# Residue edits in a nanobody designed against a GYD domain

The target is a small protein of the GYD domain superfamily. The site spans β-strand residues, neighbouring helices and loops, and the start of the chain. The binder is a 120-residue nanobody, numbered sequentially rather than by an antibody scheme.

Target sequence: MALYVMLTALTSEGRRTLKERPERIKEVNQEVEKMGVKILQQYAVLGPYDFVNILDAPNNEVISKVAVELGSRGTIQTTTLPALPIDDFIQAVKK

Starting nanobody: QVQLQESGGGLVQPGGSLRLSCAASGSISDINYMGWYRQTPGNQRELVATITSYGVANYADSLKGRFTISRENAENTVYLQMNSLKPEDTAIYYCKYEEYRYRKPDKVYWGQGTQVTVSS

Computed backbone of the complex, before any changes:
């Protein structure tokens, strides 16, 4: 399993949907988890992105499928970063 | 090693409520997932609800808001509040603990199961 940071930017249509029905976020979470991804942490954020998700997924192929599925809806654009817990990163660079 | 202790099952009338509890002890990881699955005879275990160590909950679609999962991290205990119980909720409910492992498969632990029976 691997960890990812997924940054999400709403489109204009995504903002309209969120304003009218904010519970849609939880429905999308269920759809993502049915694709084999666990949502470990989720935050609404301020700035050039609207949401930050910390995701646990099997591999890049599964995450790529999720990113295409979410982006194809026209409500969001995603930027996805592979991530390490800080202790794993520290161990990887010690030598 | 993780040990799971479940409680709170039993017999209840339709429309009633139960609260299940599962406490995890032993070597508890920082990144873990706890939750409940249920099983009827002759069927696979099905998801009921999960909650991450950071409080993100997920529910099976069929529950329609009747069940609520919550977590007390100080004691590594999860609760399942089951309201408006129906006969089709009758099953063995299993606590699951799953821990993230870097570059390894997640490690999964199951409780022994607790019977929930909804009948008049």
């Amino acid at each position: 399993m691997a960890l990812y940071v997924m940054l999400t930017a709403l489109t204009s249509e995504g903002r309209r949907t969120l304003k009218e029905r904010p519970e849609r976020i939880k429905e999308v979470n269920q759809e993502v988890e049915k694709m084999g991804v666990k949502i470990l942490q989720q935050y609404a954020v301020l700035g050039p992105y609207d949401f930050v998700n910390i995701l646990d997924a099997p591999n890049n192929e599964v995450i790529s499928k999720v990113a295409v599925e979410l982006g194809s809806r026209g409500t969001i654009q995603t930027t996805t970063l592979p991530a390490l817990p800080i202790d794993d990163f520290i161990q990887a660079v010690k030598k | 090693q993780v040990q799971l202790q479940e409680s709170g099952g039993g017999l209840v009338q339709p429309g009633g409520s139960l609260r299940l509890s599962c406490a995890a002890s032993g070597s508890i990881s920082d990144i873990n997932y706890m939750g409940w699955y249920r099983q009827t005879p002759g069927n696979q275990r099905e998801l009921v609800a999960t909650i991450t160590s950071y409080g993100v909950a997920n529910y099976a679609d069929s529950l329609k808001g009747r069940f609520t999962i919550s977590r007390e991290n100080a004691e590594n205990t999860v609760y399942l509040q089951m309201n408006s119980l129906k006969p089709e909720d009758t099953a063995i409910y299993y606590c699951k603990y799953e821990e993230y492992r870097y570059r390894k498969p997640d490690k999964v632990y199951w409780g022994q199961g607790t019977q929930v029976t909804v009948s008049s």

All structures and effects on binding are computed, not measured. Each variant is built from, and compared with, the best design so far, called the parent.

## 1. Tyrosine 33 to tryptophan

Tyr33 in CDR1 rests against target Lys38, Leu40 and Asp56 and hydrogen-bonds to Asp56. In predicted binding, tryptophan is a step backward from the parent. The variant has no reliable bound position, perhaps because the larger ring cannot reproduce tyrosine's fit and hydrogen bond.

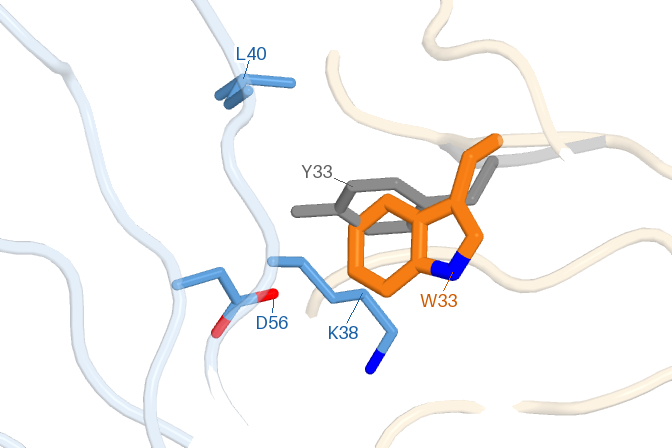
Tyrosine 33 to tryptophan, overlaid on the parent's pose near target Lys38, Leu40 and Asp56, with the old side chain gray, the new one orange and target residues blue. These views use one predicted model apiece and draw its polar contacts as dashes; the discussion ignores those that don't recur across predictions.

## 2. Tyrosine 54 to asparagine

Tyr54 in CDR2 lies over target Leu40 and Gln41. The predicted binding outlook for asparagine is strongly negative. Its complex cannot be modelled with confidence; a small polar amide is probably poor cover for the hydrophobic leucine.

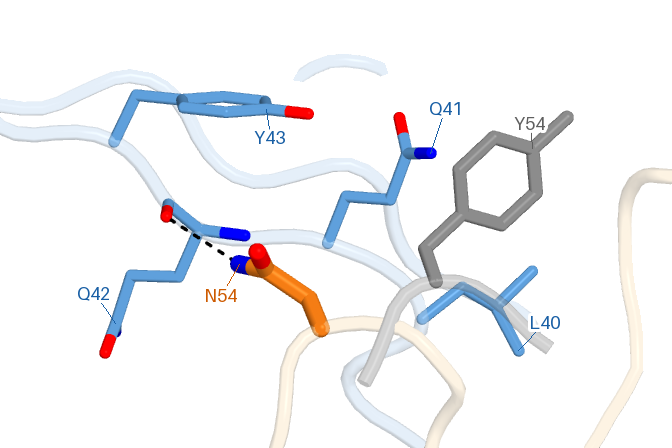
Tyrosine 54 to asparagine, with target Leu40, Gln41, Gln42 and Tyr43.

## 3. Isoleucine 31 to valine

Ile31 in CDR1 touches target Leu40. The prediction places the valine variant below the parent. The contact survives, but a side chain one carbon smaller may fill the space less completely.

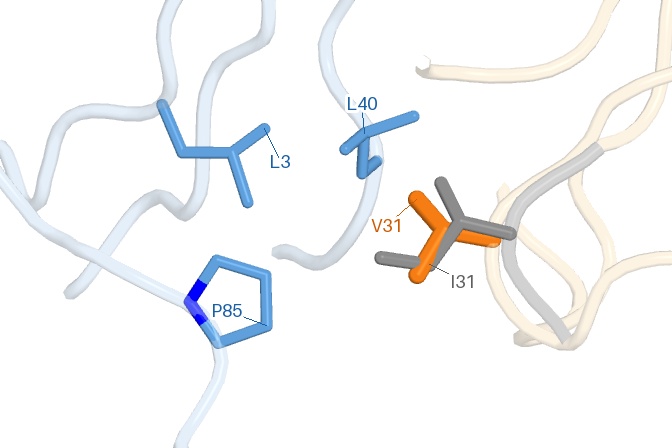
Isoleucine 31 to valine, with target Leu3, Leu40 and Pro85.

## 4. Tyrosine 54 to phenylalanine and tyrosine 100 to phenylalanine

Tyr54 covers target Leu40 and Gln41, while Tyr100 in CDR3 meets target Met1, Ala2 and Leu3. This variant is predicted to bind more strongly and becomes the parent.

Both rings keep their partners, and Phe100 also reaches target Asp56. Binder Tyr102 gains contact with target Pro85, and binder Arg103 forms a backbone hydrogen bond with target Met1, while binder Val56 loses target Ile39. Removing the hydroxyls may suit these largely nonpolar patches, but neither edit can be credited alone.

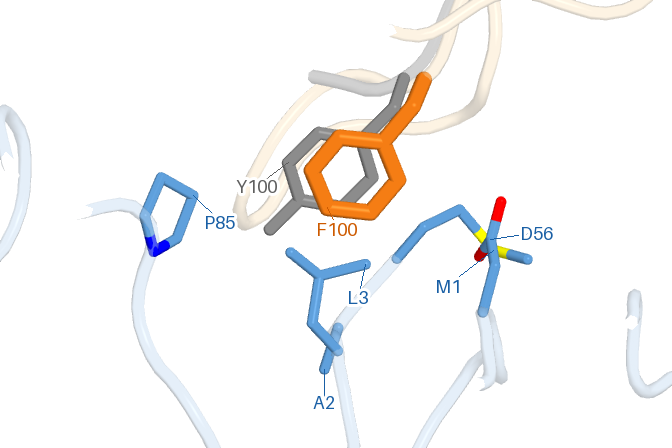
Tyrosine 100 to phenylalanine, with target Met1, Ala2, Leu3, Asp56 and Pro85.

## 5. Tyrosine 59 to isoleucine

Tyr59 in CDR2 hydrogen-bonds through its backbone to target Gln30. For modelled binding, isoleucine is a setback. The bond persists and binder Val56 regains target Ile39, so the contacts do not explain the decline.

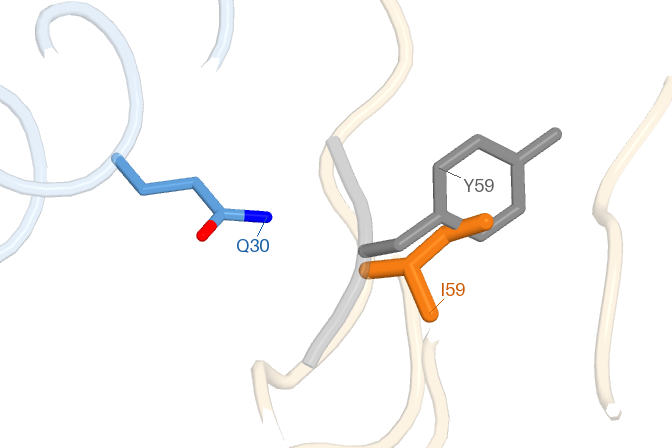
Tyrosine 59 to isoleucine, with target Gln30.

## 6. Phenylalanine 54 to glycine

Phe54 sits against target Leu40 and Gln41. With glycine, the expected effect on binding is negative. Position 54 now only grazes both residues, and renewed contact between binder Val56 and target Ile39 apparently cannot make up for the missing ring.

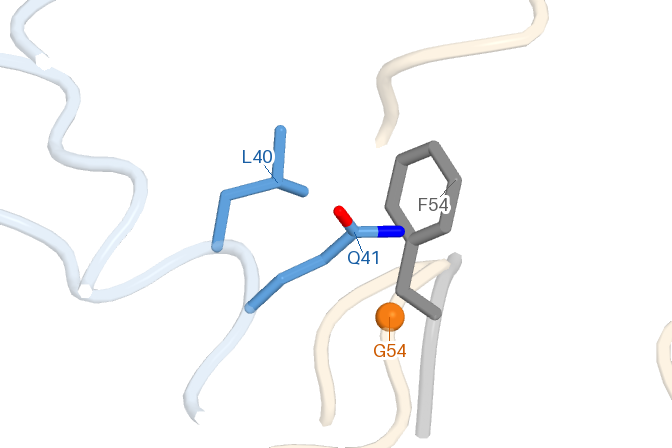
Phenylalanine 54 to glycine, with target Leu40 and Gln41.

## 7. Asparagine 58 to arginine

Asn58 in CDR2 touches and hydrogen-bonds to target Glu33. Computed binding puts the arginine variant below the parent. A salt bridge replaces the hydrogen bond, and binder Val56 again reaches target Ile39. The contacts give no clear cause, although immobilizing a long, flexible side chain may cost more than the charge pair returns.

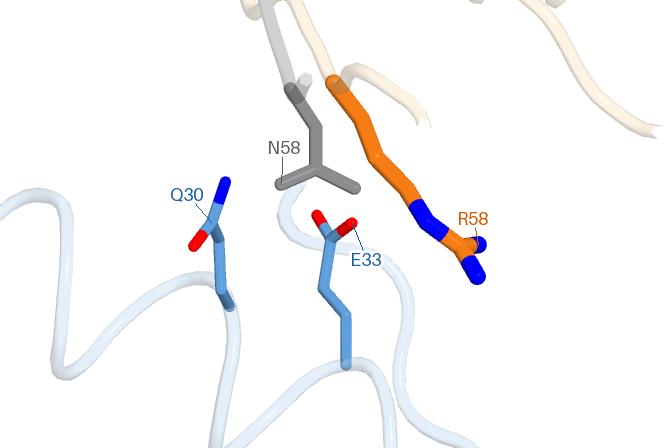
Asparagine 58 to arginine, with target Gln30 and Glu33.

## 8. Aspartate 106 to serine

Asp106 in CDR3 contacts target Met1 and forms a salt bridge with target Lys38, while lying near the like-charged target Asp56. The serine variant is predicted to bind more tightly and becomes the parent. Ser106 gives up the bridge and only brushes Met1. Relief of repulsion probably outweighs these losses, especially as binder Glu98 also pairs with Lys38.

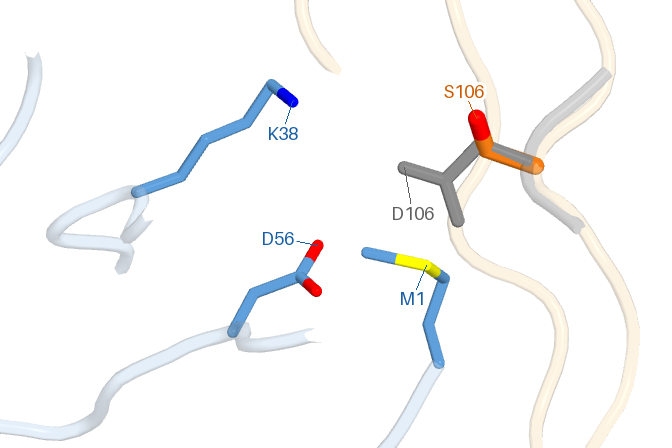
Aspartate 106 to serine, with target Met1, Lys38 and Asp56.

## 9. Threonine 52 to serine

Thr52 in CDR2 touches target Leu40 and hydrogen-bonds to its backbone. In predicted binding, serine improves on the parent, and the edit is carried forward. Both interactions remain, so the contacts leave the gain unexplained; losing the methyl group may let the hydroxyl sit more comfortably.

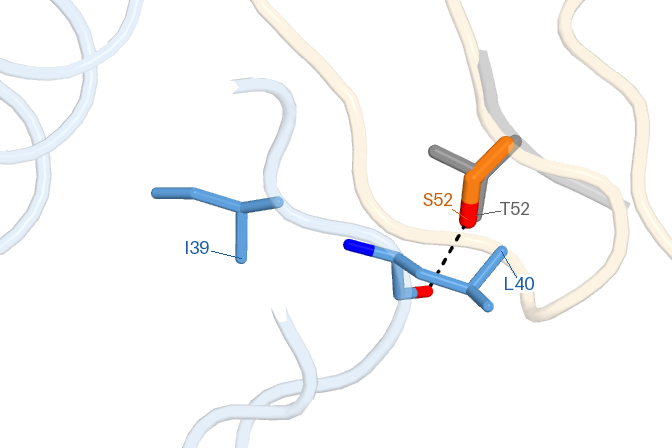
Threonine 52 to serine, with target Ile39 and Leu40.

## 10. Tyrosine 33 to glutamine

Tyr33 spans target Lys38, Leu40 and Asp56, hydrogen-bonding to the last. The modelled binding outlook for glutamine is strongly negative. No dependable binding mode emerges, suggesting that a flexible hydrogen-bond donor cannot stand in for the phenol ring.

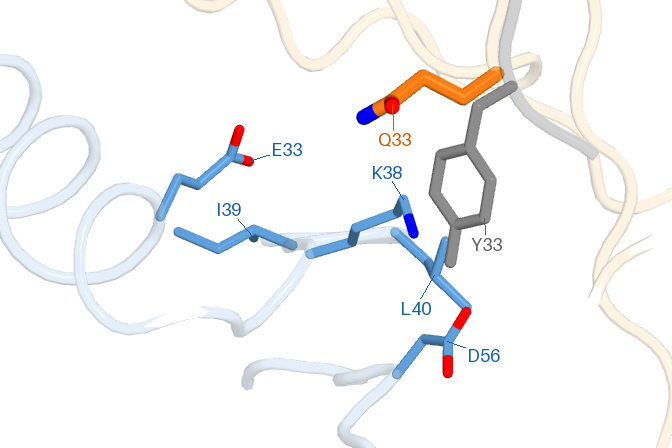
Tyrosine 33 to glutamine, with target Glu33, Lys38, Ile39, Leu40 and Asp56.

## 11. Tyrosine 33 to asparagine

The parent's Tyr33 makes the same contacts with target Lys38, Leu40 and Asp56. The prediction ranks asparagine far below the parent. Placement on the target is again uncertain, and this shorter amide probably lacks both tyrosine's reach and its nonpolar surface.

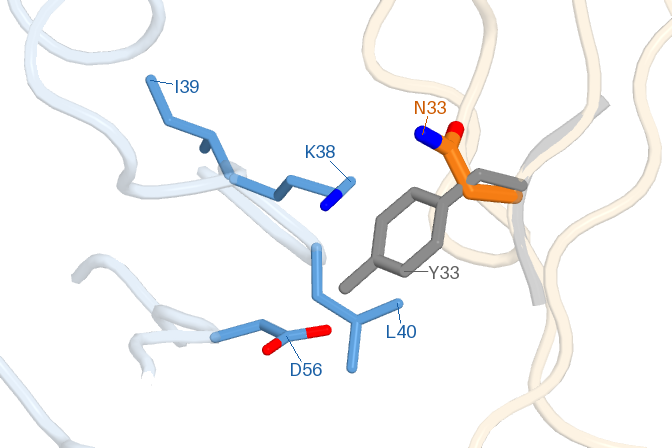
Tyrosine 33 to asparagine, overlaid on the parent's pose near target Lys38, Ile39, Leu40 and Asp56.

## 12. Phenylalanine 54 to threonine and phenylalanine 100 to methionine

Phe54 covers target Leu40 and Gln41, and Phe100 contacts target Met1, Ala2, Leu3 and Asp56. This variant is expected to bind much more weakly. Its bound arrangement is unreliable. Losing both rings plausibly undermines two patches at once, though their shares cannot be separated.

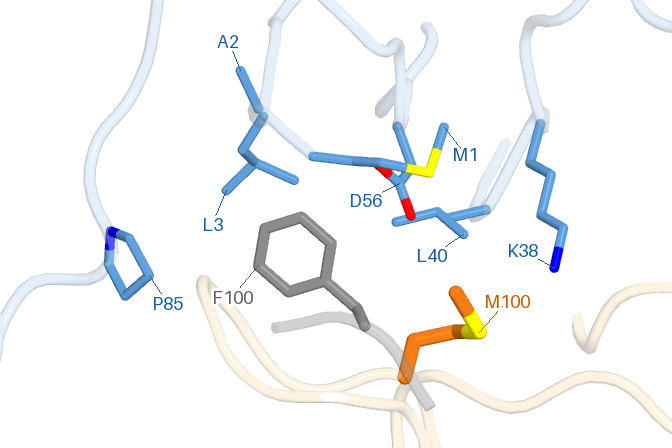
Phenylalanine 100 to methionine, with target residues including Met1, Ala2, Leu3 and Asp56.

## 13. Tyrosine 33 to tryptophan in the current parent

Tyr33 still lies against target Lys38 and Leu40 and hydrogen-bonds to target Asp56. For predicted binding, tryptophan is a large step backward.

Trp33 touches all three, adds target Ile39 and hydrogen-bonds to its backbone. However, the bond to Asp56 disappears, as does a backbone bond between binder Arg101 and target Met1. The bulkier ring may unsettle CDR3, offsetting its extra contact.

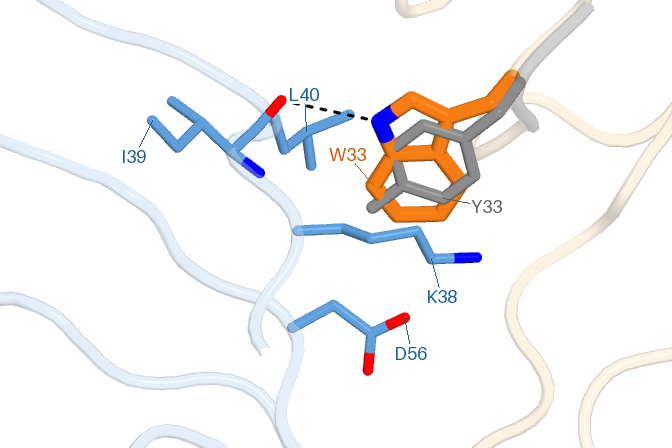
Tyrosine 33 to tryptophan, with target Lys38, Ile39, Leu40 and Asp56.

## 14. Glutamate 98 to asparagine

Glu98 in CDR3 forms a salt bridge with target Lys38. With asparagine, the computed effect on binding is sharply negative. The shorter, neutral side chain scarcely reaches the lysine. With binder Asp106 already replaced, this edit probably removes Lys38's remaining charge partner on the nanobody.

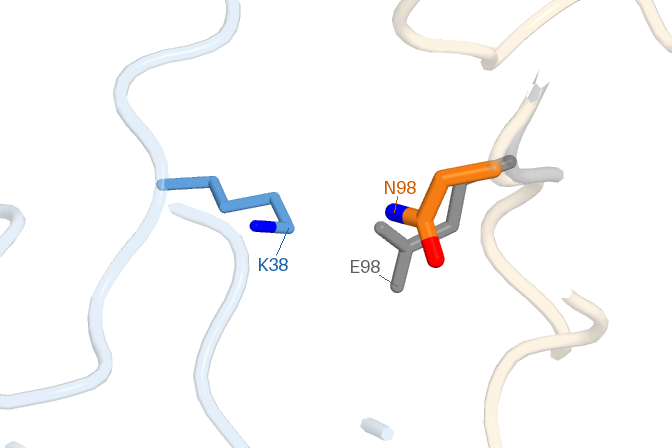
Glutamate 98 to asparagine, with target Lys38.

## 15. Serine 53 to tyrosine and phenylalanine 54 to aspartate

In CDR2, Ser53 only skims target Leu40, whereas Phe54 rests on target Leu40 and Gln41. Modelled binding places this variant far below the parent. No trustworthy complex results. A charge beside the leucine is likely unfavorable, but the added bulk at position 53 could also contribute.

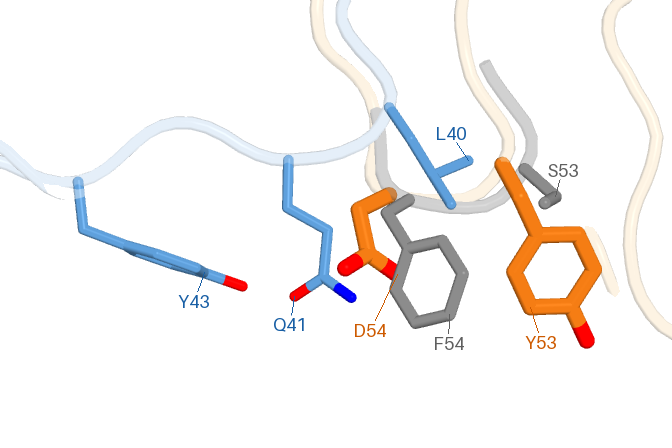
Serine 53 to tyrosine and phenylalanine 54 to aspartate, overlaid on the parent's pose near target Leu40, Gln41 and Tyr43.

## 16. Tyrosine 102 to aspartate

Tyr102 in CDR3 lies against target Leu84, Pro85 and Asp88. The aspartate variant is predicted to bind more weakly. It loses these contacts and brings a negative charge near Asp88, so reduced packing and repulsion probably both count.

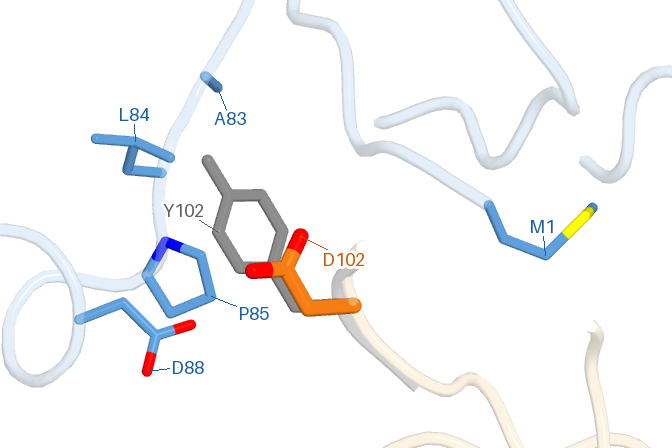
Tyrosine 102 to aspartate, with target residues including Leu84, Pro85 and Asp88.

## 17. Tyrosine 33 to valine

Tyr33 contacts target Lys38 and Leu40 and bonds to target Asp56. In expected binding, valine is a major setback. Val33 reaches only Lys38, and binder Arg101 loses its backbone bond to target Met1. Hydrophobicity without tyrosine's shape and hydroxyl appears insufficient.

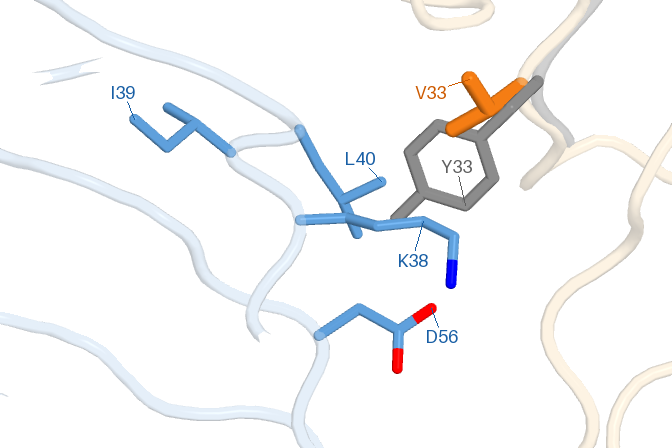
Tyrosine 33 to valine, with target Lys38, Ile39, Leu40 and Asp56.

## 18. Phenylalanine 100 to arginine and tyrosine 102 to glutamate

Phe100 meets target Met1, Ala2, Leu3 and Asp56, while Tyr102 covers target Leu84, Pro85 and Asp88. The predicted binding outlook for the pair is strongly negative.

Arg100 still touches Leu3 and Asp56, adding a salt bridge to Asp56 and a hydrogen bond to the Met1 backbone. Glu102 loses the ring's contacts and sits near the like-charged Asp88. The new bonds apparently cannot offset the lost aromatic surface and the repulsion, although neither edit is isolated.

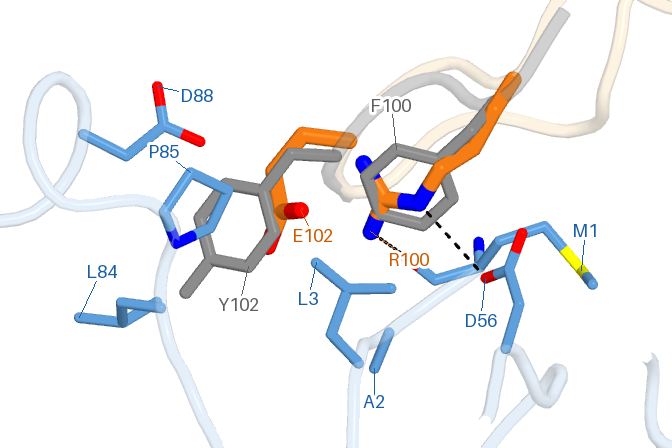
Phenylalanine 100 to arginine and tyrosine 102 to glutamate, with target residues including Met1, Leu3, Asp56, Leu84 and Asp88.

## 19. Arginine 103 to lysine

Arg103 in CDR3 forms a backbone-to-backbone hydrogen bond with target Met1. Computed binding places lysine about level with the parent, which is retained. Lys103 keeps both the bond and the positive charge, which probably explains the similar result.

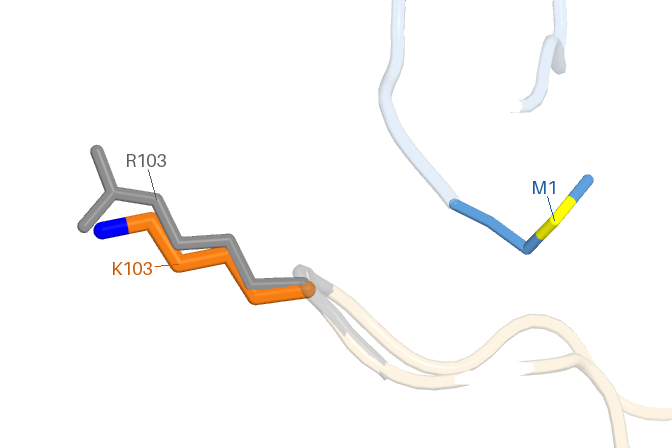
Arginine 103 to lysine, with target Met1.

## The best design

The best design comes from variant 9 and is predicted to bind far better than the starting nanobody, with a confidently modelled interface. It carries threonine 52 to serine, tyrosine 54 to phenylalanine, tyrosine 100 to phenylalanine and aspartate 106 to serine.

Final nanobody: QVQLQESGGGLVQPGGSLRLSCAASGSISDINYMGWYRQTPGNQRELVATISSFGVANYADSLKGRFTISRENAENTVYLQMNSLKPEDTAIYYCKYEEFRYRKPSKVYWGQGTQVTVSS

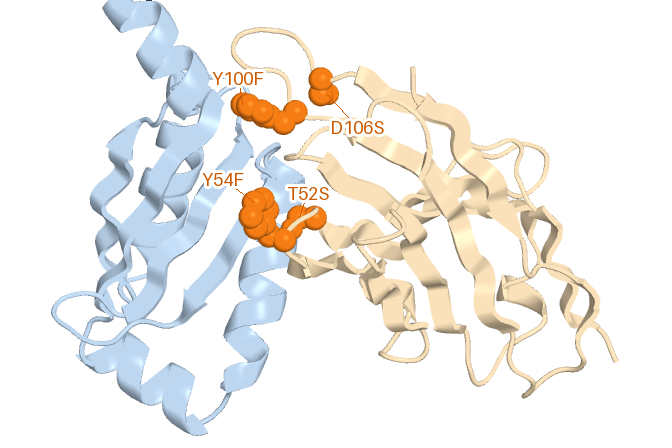
The whole final complex, with the target pale blue, the binder pale orange and side chains that differ from the start as orange spheres.

## What the predictions favor

The predictions favor close cover of target Leu40 by the binder's Ile31, Tyr33, Ser52, Phe54 and Val56. Position 33 is especially selective: tyrosine, which also bonds to target Asp56, outperforms every larger, smaller or more polar replacement tried. Position 54 favors an aromatic ring, and position 52 a small hydroxyl side chain that bonds to the Leu40 backbone.

In CDR3, the preferred arrangement has Phe100 against the target's first three residues, Tyr102 over target Leu84 and Pro85, and Glu98 paired with target Lys38. The backbones of binder residues 101, 103 and 104 bond to target Met1, and position 103 accepts arginine or lysine. Along the target helix, binder Asn58, Tyr59 and the untested framework Asp61 engage Glu33, Gln30 and Lys34, respectively.

The predictions disfavor stripping the interface of its rings or placing acidic side chains at binder positions 102 and 106, near target Asp88 and Asp56. Nor does a salt bridge guarantee a predicted gain: neutral asparagine is preferred to arginine at position 58, and serine to aspartate at position 106.